User: What is the target, and where does the binder sit on it?

Expert: It is a carboxymuconolactone decarboxylase protein, or possibly one domain of it. The site is a mostly polar surface of helices and loops, which the minibinder covers mainly with its strands.

User: The target sequence is MTARKEAKVKTHGKERPVPSEQFAQGLATRREVMGDAYVDAALGKATDFTWPMQQLVTEYCWNEIWNRPGLDRRARSILNLGMISVLNRPHELKGHVRGAINNGLTKEEIQEIFLQVAIYAGVPAGIDSFRNAQEVFNEMGI

The starting binder is MKEVKLTKKEQKAVDKYIEKFEEKYGLSDFTLKQSRSGYPQLIVDITEEQAEDIKKSIGDLPRKQDDGTIVQAFIYEFEGKLRAAFRFAVD

Structure prediction before any mutation:
Amino acid sequence: MTARKEAKVKTHGKERPVPSEQFAQGLATRREVMGDAYVDAALGKATDFTWPMQQLVTEYCWNEIWNRPGLDRRARSILNLGMISVLNRPHELKGHVRGAINNGLTKEEIQEIFLQVAIYAGVPAGIDSFRNAQEVFNEMGI
Amino acid sequence: MKEVKLTKKEQKAVDKYIEKFEEKYGLSDFTLKQSRSGYPQLIVDITEEQAEDIKKSIGDLPRKQDDGTIVQAFIYEFEGKLRAAFRFAVD
């Protein structure tokens, strides 16, 4: 898929200019990892109150951190799946399971990750993570 | 705007990869910048055809190069332009 022009960001009730080149770089990475629909939904909900958090996430998380050469996107997805599993955040976990598949992780590798979580962080977190991932796989038809 | 400050190794890597990307993709007019963490990055305006060539050739990025340099590449839009960024980690 060819890259698209990103002149403005659609948010709740208004369109906002892309605030910086750092935001543009992070937005592209965020879309490649998490998928356009997920990103559109997250940005589309942003109000004046929540917009600074979306700027922080897009500029720092998705550009300053995710675009660092030191770990590749695959390794970062593995790490996030582990951490988010323990945080008990189903919406975020499902998004990152989908992102991990898009980033080239296999279902078998995701299985290994959640087994590791179950041992080091607790069986209930592991069980919940398996349940959430299965829902995502069913939605994706895989 | 902060002045770009590269080590000798970093400058050598940047110069090498400018030539490599010129030859491979027909890219020219690179802008040299640094990320907030200090990683050198080359930024270049690209066409959609060049973007497809970059994506096809890089694929699953062989991040670590033969010379030990790690290259992180990504394509984005800014100010109505399609751009590629090549961000380097040099030992």

How do they meet?

Expert: Binder Lys33, Tyr76, Phe78 and Arg83 gather around target Glu21, while binder Tyr39, Gln72 and Arg87 lie against target Pro69. All structures and binding changes here are a computational model's predictions, not observations.

User: Each round makes replacements in the best binder design so far. If Gln72Asn and Arg87Trp are made first, does binding suffer?

Expert: No, predicted binding improves, and both carry forward. On the third strand, the shorter Asn72 keeps contact with target Pro69 and adds a hydrogen bond to the backbone of Asn67. On the fourth, Trp87 gives up arginine's hydrogen bonds to target Gln25 and Asn63 but spreads its ring across Asn63, Asn67, Arg68 and Pro69. Either could explain the gain.

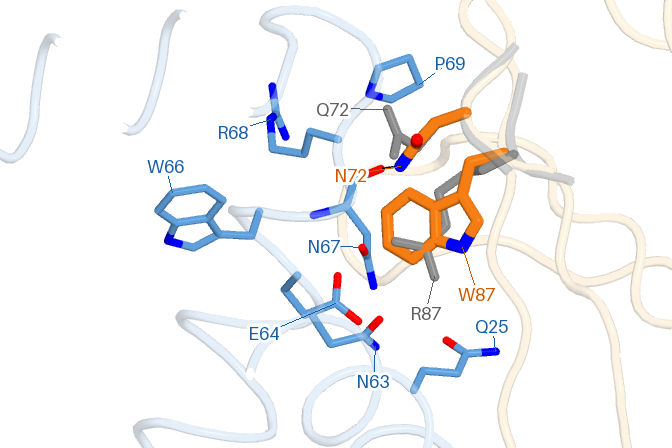
Arg87Trp and Gln72Asn near target Asn63, Asn67, Arg68 and Pro69, with old side chains gray, new ones orange and target residues blue. Only one of the repeated predictions is pictured each time, with dashes for its possible hydrogen bonds; some don't hold up in repeat predictions, and the text doesn't count them.

User: Would Arg63Pro with Phe74Tyr hurt the binder's grip?

Expert: Yes, it is expected to weaken greatly. In a binder loop, Pro63 loses arginine's hydrogen bond to the backbone of target Pro69 and only grazes Asn67's downstream neighbor Asp72. On the third strand, Tyr74 adds hydrogen bonds to target Gln25, Asn63 and Asn67. These may not repay the cost of burying a hydroxyl, or proline may strain the loop.

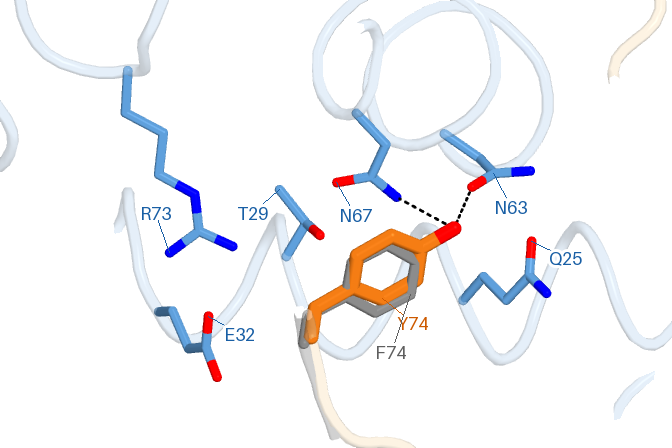
Phe74Tyr near target Gln25, Asn63 and Asn67.

User: Does binding get worse or better with Arg63Phe and Phe78Leu?

Expert: Worse, the model predicts. Phe63 has no lasting hold on the target. Binder Phe78, on the third strand, lies across target Val18, Ser20, Glu21 and Ala24, and leucine no longer reaches Ser20. A flat ring may cover this patch better.

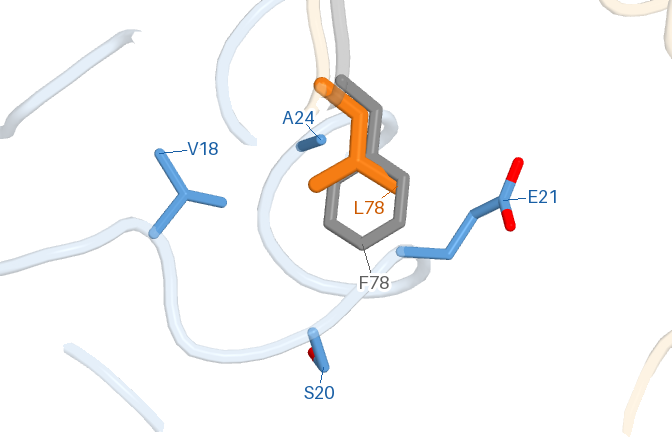
Phe78Leu near target Val18, Ser20, Glu21 and Ala24.

User: Can Arg36Val with Ala85Pro out-bind the best design so far?

Expert: No, it falls short in the prediction. Loop residue Val36 keeps arginine's packing and backbone hydrogen bond with target Glu64, and Pro85 leans more on target Gln25 than alanine does. The contacts don't explain the loss, though proline, lacking a backbone NH, may disturb the fourth strand.

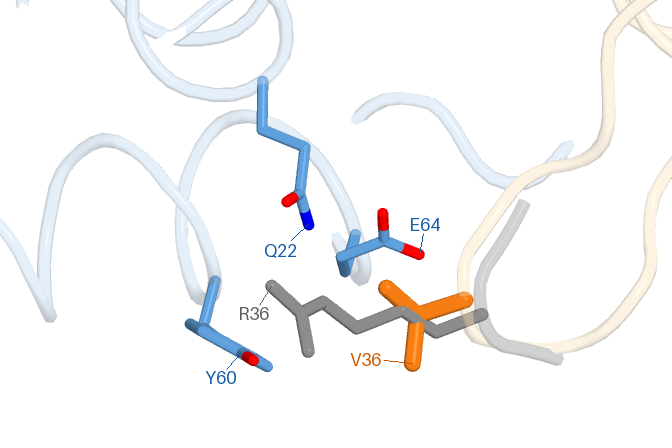
Arg36Val near target Tyr60 and Glu64.

User: Rate Phe78Lys with Gly80Tyr as positive, negative or null for affinity.

Expert: Negative, as computed. Lys78 touches the same target residues as phenylalanine, and Tyr80, in the following loop, reaches target Lys5 and Ala7. However, binder Lys33 loses its salt bridge to target Glu21. A flexible, charged chain may also be a poor substitute for the ring.

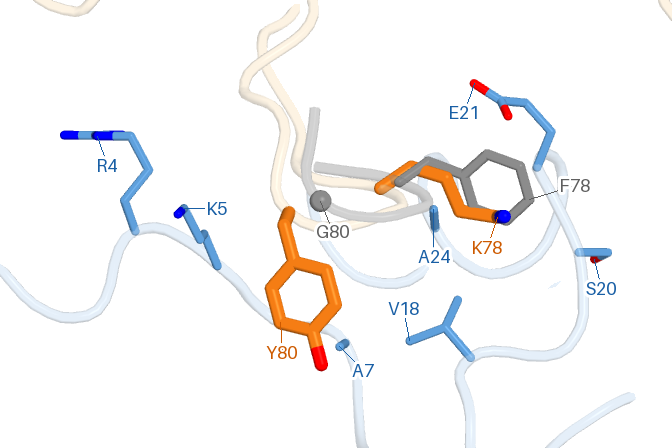
Phe78Lys and Gly80Tyr near target Lys5, Ala7, Val18 and Glu21.

User: Is binding enhanced by Arg36Tyr with Ile43Ser?

Expert: No, predicted binding is essentially unaltered, so neither is kept. Tyr36 adds packing on target Tyr60 and retains the backbone hydrogen bond to Glu64, which needs no particular side chain. On the second strand, Ser43 only brushes target Glu21, but isoleucine makes little contact there either.

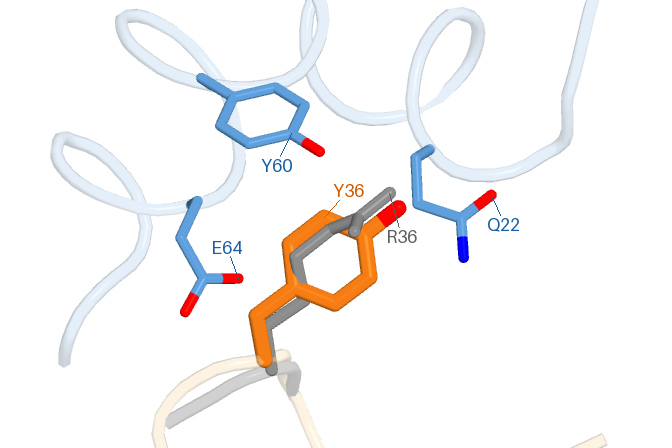
Arg36Tyr near target Tyr60 and Glu64.

User: If Ile43Tyr and Phe74Val are made, does binding suffer?

Expert: No, it is expected to hold steady. Val74 still rests on target Gln25 and Asn67, suggesting that no ring is needed there. Tyr43 reaches target Glu21 and Gln25. It and binder Trp87 gain hydrogen bonds to Gln25 while binder Tyr76 loses its own, so that target residue largely swaps partners.

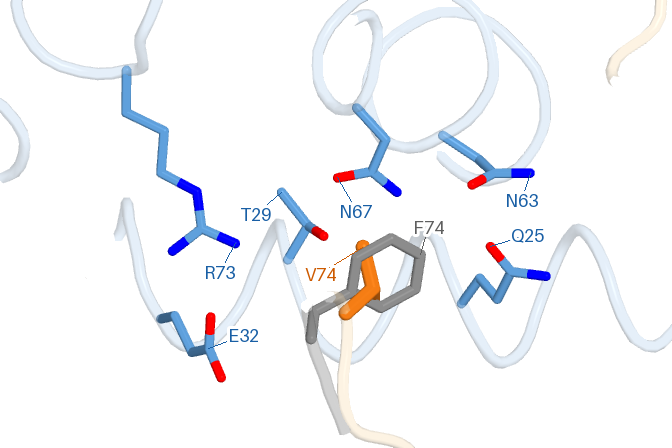
Phe74Val near target Gln25 and Asn67.

User: Would Glu48Leu, Arg63Gln and Phe78Tyr together hurt the grip?

Expert: No, the model has it staying level. Tyr78 preserves the ring's contacts and adds a hydrogen bond to the backbone of target Glu21. Position 48, in the binder's second helix, has no stable contact either way. Gln63 lets go of target Pro69 and Asp72, so that arginine may be dispensable, unless tyrosine compensates.

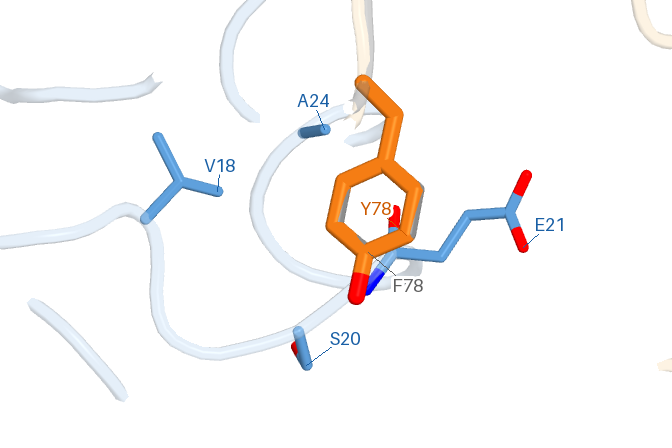
Phe78Tyr near target Val18, Ser20, Glu21 and Ala24.

User: Is binding worse or better with Phe74Leu, Ile75Val and Glu77Met?

Expert: Most likely neither, by the prediction. Leu74 keeps target Gln25 but trades Asn67 for Ala28, while binder Trp87 moves from target Asn63 and Arg68 toward Gln25. Positions 75 and 77 only skim the target before and after, which may explain their tolerance.

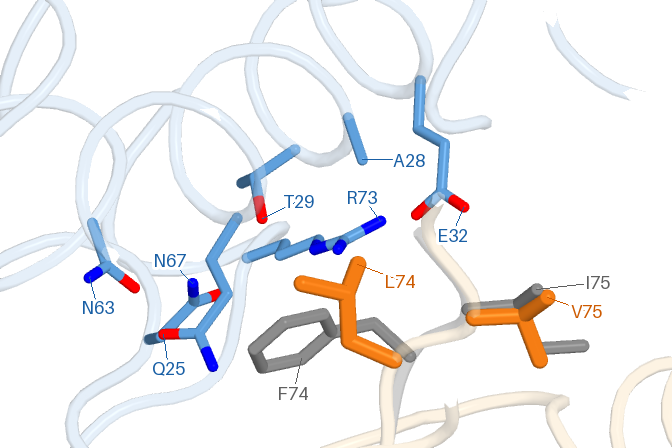
Phe74Leu and Ile75Val near target Gln25, Ala28, Glu32 and Asn67.

User: Can Phe74Ser with Tyr76Val beat the best design so far?

Expert: No, it is predicted to fall far short, and the model cannot place the binder reliably. Both original rings pack against target Gln25, and binder Tyr76 also covers target Ala24 and hydrogen-bonds to Glu21 and Gln25. Shrinking both probably strips too much from the center of the interface.

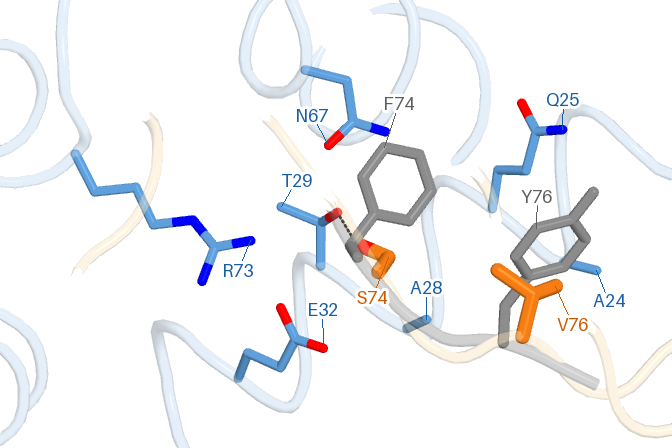
Tyr76Val and Phe74Ser near target Ala24, Gln25 and Asn67.

User: How do Lys33Arg, Arg36Asn and Glu48Gln rate for affinity?

Expert: Null, as modelled. On the first strand, Arg33 keeps the positive charge and the salt bridge to target Glu21. Asn36 holds target Glu64 as arginine does, and Gln48 stays clear of the target.

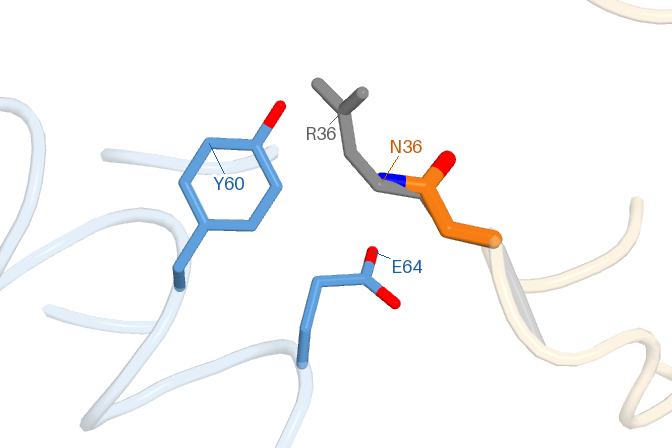
Arg36Asn near target Tyr60 and Glu64.

User: Is binding enhanced by Ser35Leu with Phe78Met?

Expert: No, predicted binding is sharply diminished. Met78 loses target Val18, while Leu35, like serine, hardly meets target Glu64. Despite some new contacts elsewhere, binder Lys33, Arg36 and Ser37 lose their polar links to target Glu21, Glu64 and Arg68, respectively. The bulkier leucine may unsettle that stretch, adding to the loss of the ring.

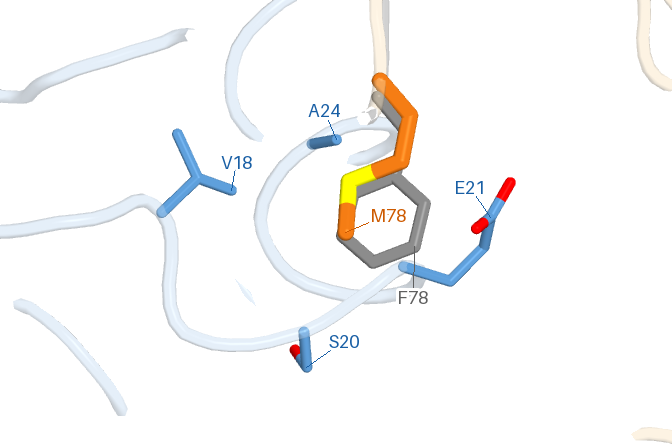
Phe78Met near target Val18, Ser20, Glu21 and Ala24.

User: If Ile43Tyr, Arg63Gln and Phe78Ile are made, does binding suffer?

Expert: Yes, it is expected to. Tyr43 again hydrogen-bonds to target Gln25, and Gln63 again loses contact. Both appear in earlier neutral rounds, so suspicion falls on Ile78, which gives up target Val18 and Ser20.

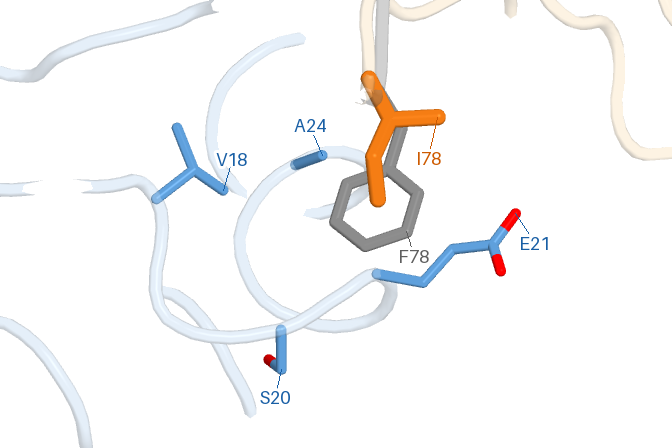
Phe78Ile near target Val18, Ser20, Glu21 and Ala24.

User: Would Phe74Met with Arg83Tyr hurt the grip?

Expert: Yes, severely in the model, and the binder shifts position. On the fourth strand, Tyr83 forfeits arginine's salt bridge to target Glu21 and finds no replacement partner. Met74 trades target Asn67 for Ala28, much as leucine does in a neutral round, so the lost charge is the likelier cause.

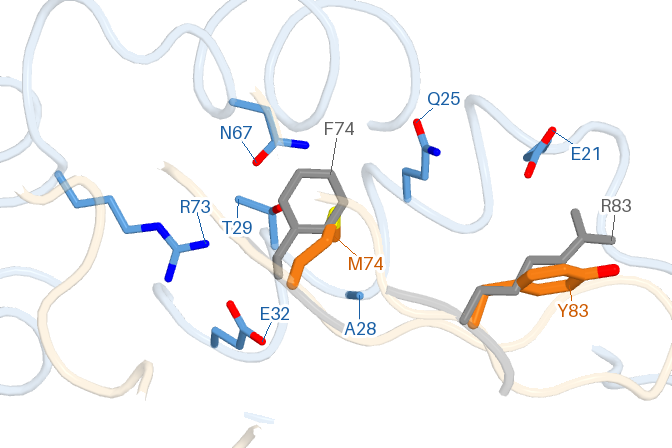
Phe74Met and Arg83Tyr near target Glu21, Gln25 and Ala28.

User: Do Tyr39His and Phe74Lys make binding worse or better?

Expert: Worse, most likely, as computed. On the second strand, His39 keeps target Pro69 but loses tyrosine's hydrogen bond and packing with Arg68. Lys74 leaves target Gln25 and Asn67 for Ala28, Thr29 and a salt bridge with Glu32, near the like-charged Arg73. The new bridge apparently cannot offset the losses.

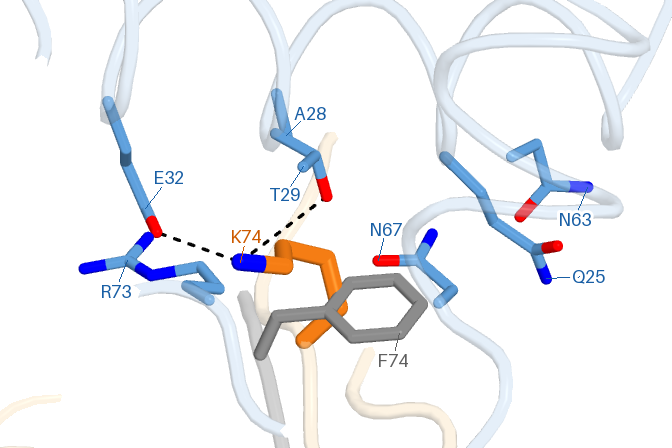
Phe74Lys near target Gln25, Thr29, Glu32 and Arg73.

User: Can Ile58Arg, Ile70Thr and Phe74Ile out-bind the best design so far?

Expert: Yes, they are predicted to, and all three carry forward. From the second helix, where isoleucine has no firm contact, Arg58 forms a salt bridge with target Glu32, despite nearby Arg73. Thr70 still touches target Pro69, and Ile74 keeps target Gln25 and Asn67. Binder Trp87 gains a hydrogen bond to target Gln25 as binder Tyr76 loses one. Reaching Glu32 without sacrificing the packing at position 74 plausibly helps, though no replacement is tested alone.

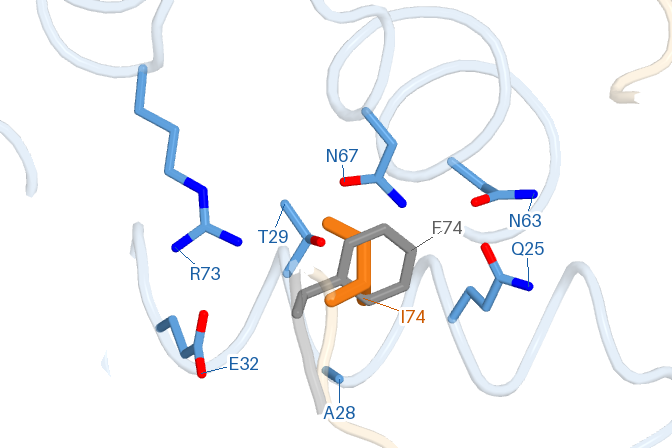
Phe74Ile near target Gln25 and Asn67.

User: Rate Ile43Val with Lys81Ser for affinity.

Expert: Null, by the model. Val43 only grazes target Glu21, and Ser81, on the fourth strand, only grazes target Arg4, much like the residues they replace. Binder Glu77 loses its packing on target Arg4 at no evident cost.

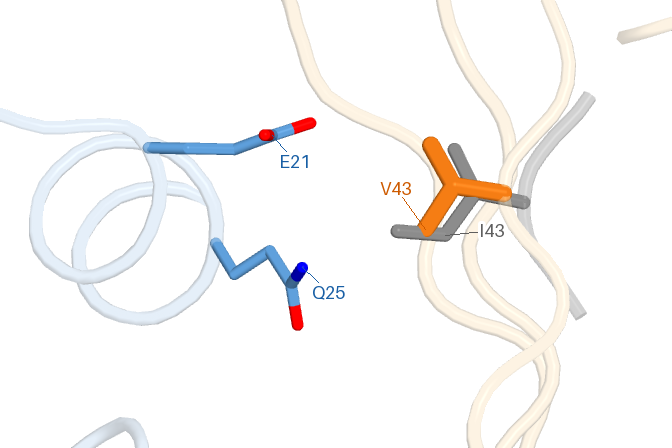
Ile43Val near target Glu21 and Gln25.

User: Is binding enhanced by Phe78Asn with Phe88Trp?

Expert: No, it is predicted to drop steeply. Asn78 hydrogen-bonds to target Glu21 but abandons Val18 and Ser20, again suggesting that the ring matters. Trp88, like phenylalanine, scarcely reaches target Pro69. Binder Ser37 gains hydrogen bonds to target Glu64, but binder Tyr39 loses its bond to target Arg68.

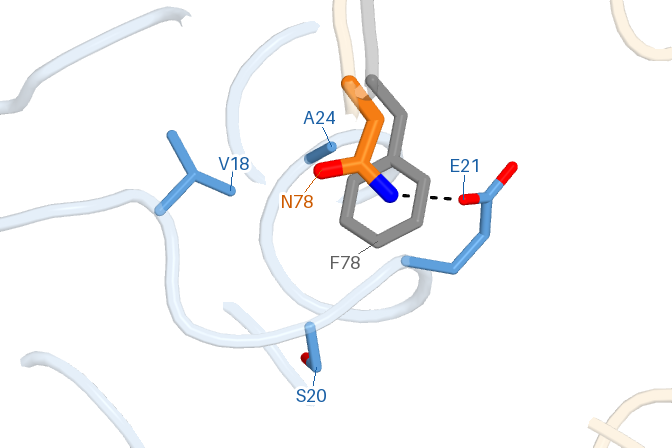
Phe78Asn near target Val18, Ser20, Glu21 and Ala24.

User: If Pro62Met and Gly80Ala are made, does binding suffer?

Expert: No, modelled binding improves, and both are kept. From the second helix, Met62 reaches target Pro69 and Asp72, where proline has no steady contact. Ala80 turns glycine's glancing touch into packing on target Arg4, Lys5 and Glu6. Binder Arg36 also gains a salt bridge to target Glu59. Extra nonpolar contact at both edges may underlie the gain.

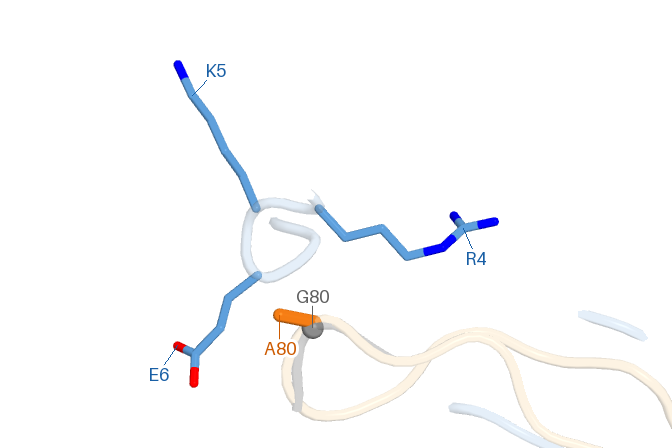
Gly80Ala near target Arg4, Lys5 and Glu6.

User: Which design is best overall?

Expert: The one carrying Ile58Arg, Pro62Met, Ile70Thr, Gln72Asn, Phe74Ile, Gly80Ala and Arg87Trp. It is predicted to bind far better than the start, with a confidently modelled interface.

Its sequence is MKEVKLTKKEQKAVDKYIEKFEEKYGLSDFTLKQSRSGYPQLIVDITEEQAEDIKKSRGDLMRKQDDGTTVNAIIYEFEAKLRAAFWFAVD

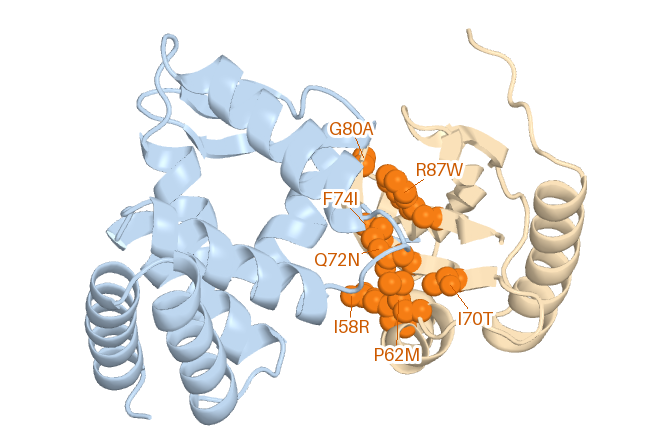
The whole final complex, with the target pale blue, the binder pale orange and side chains that differ from the start as orange spheres.

User: What does this target want from a binder?

Expert: The predictions favor an aromatic ring at binder position 78, over target Val18 to Ala24, with Tyr76 beside it and positive charges at 33 and 83 facing target Glu21. Binder position 74 suits a hydrophobic side chain such as isoleucine against target Gln25. Around target Asn67 to Pro69, they favor binder Trp87, Asn72 and Tyr39. At the edges, they favor binder Arg58 toward target Glu32, along with nonpolar Met62 and Ala80. Binder positions 36, 43 and 48 look tolerant.

They disfavor losing the ring at 78 or the charge at 83, shrinking 74 and 76 together, polar groups at 74, and proline at 63 or 85. Because replacements always come in groups, each of these single-position preferences is an inference.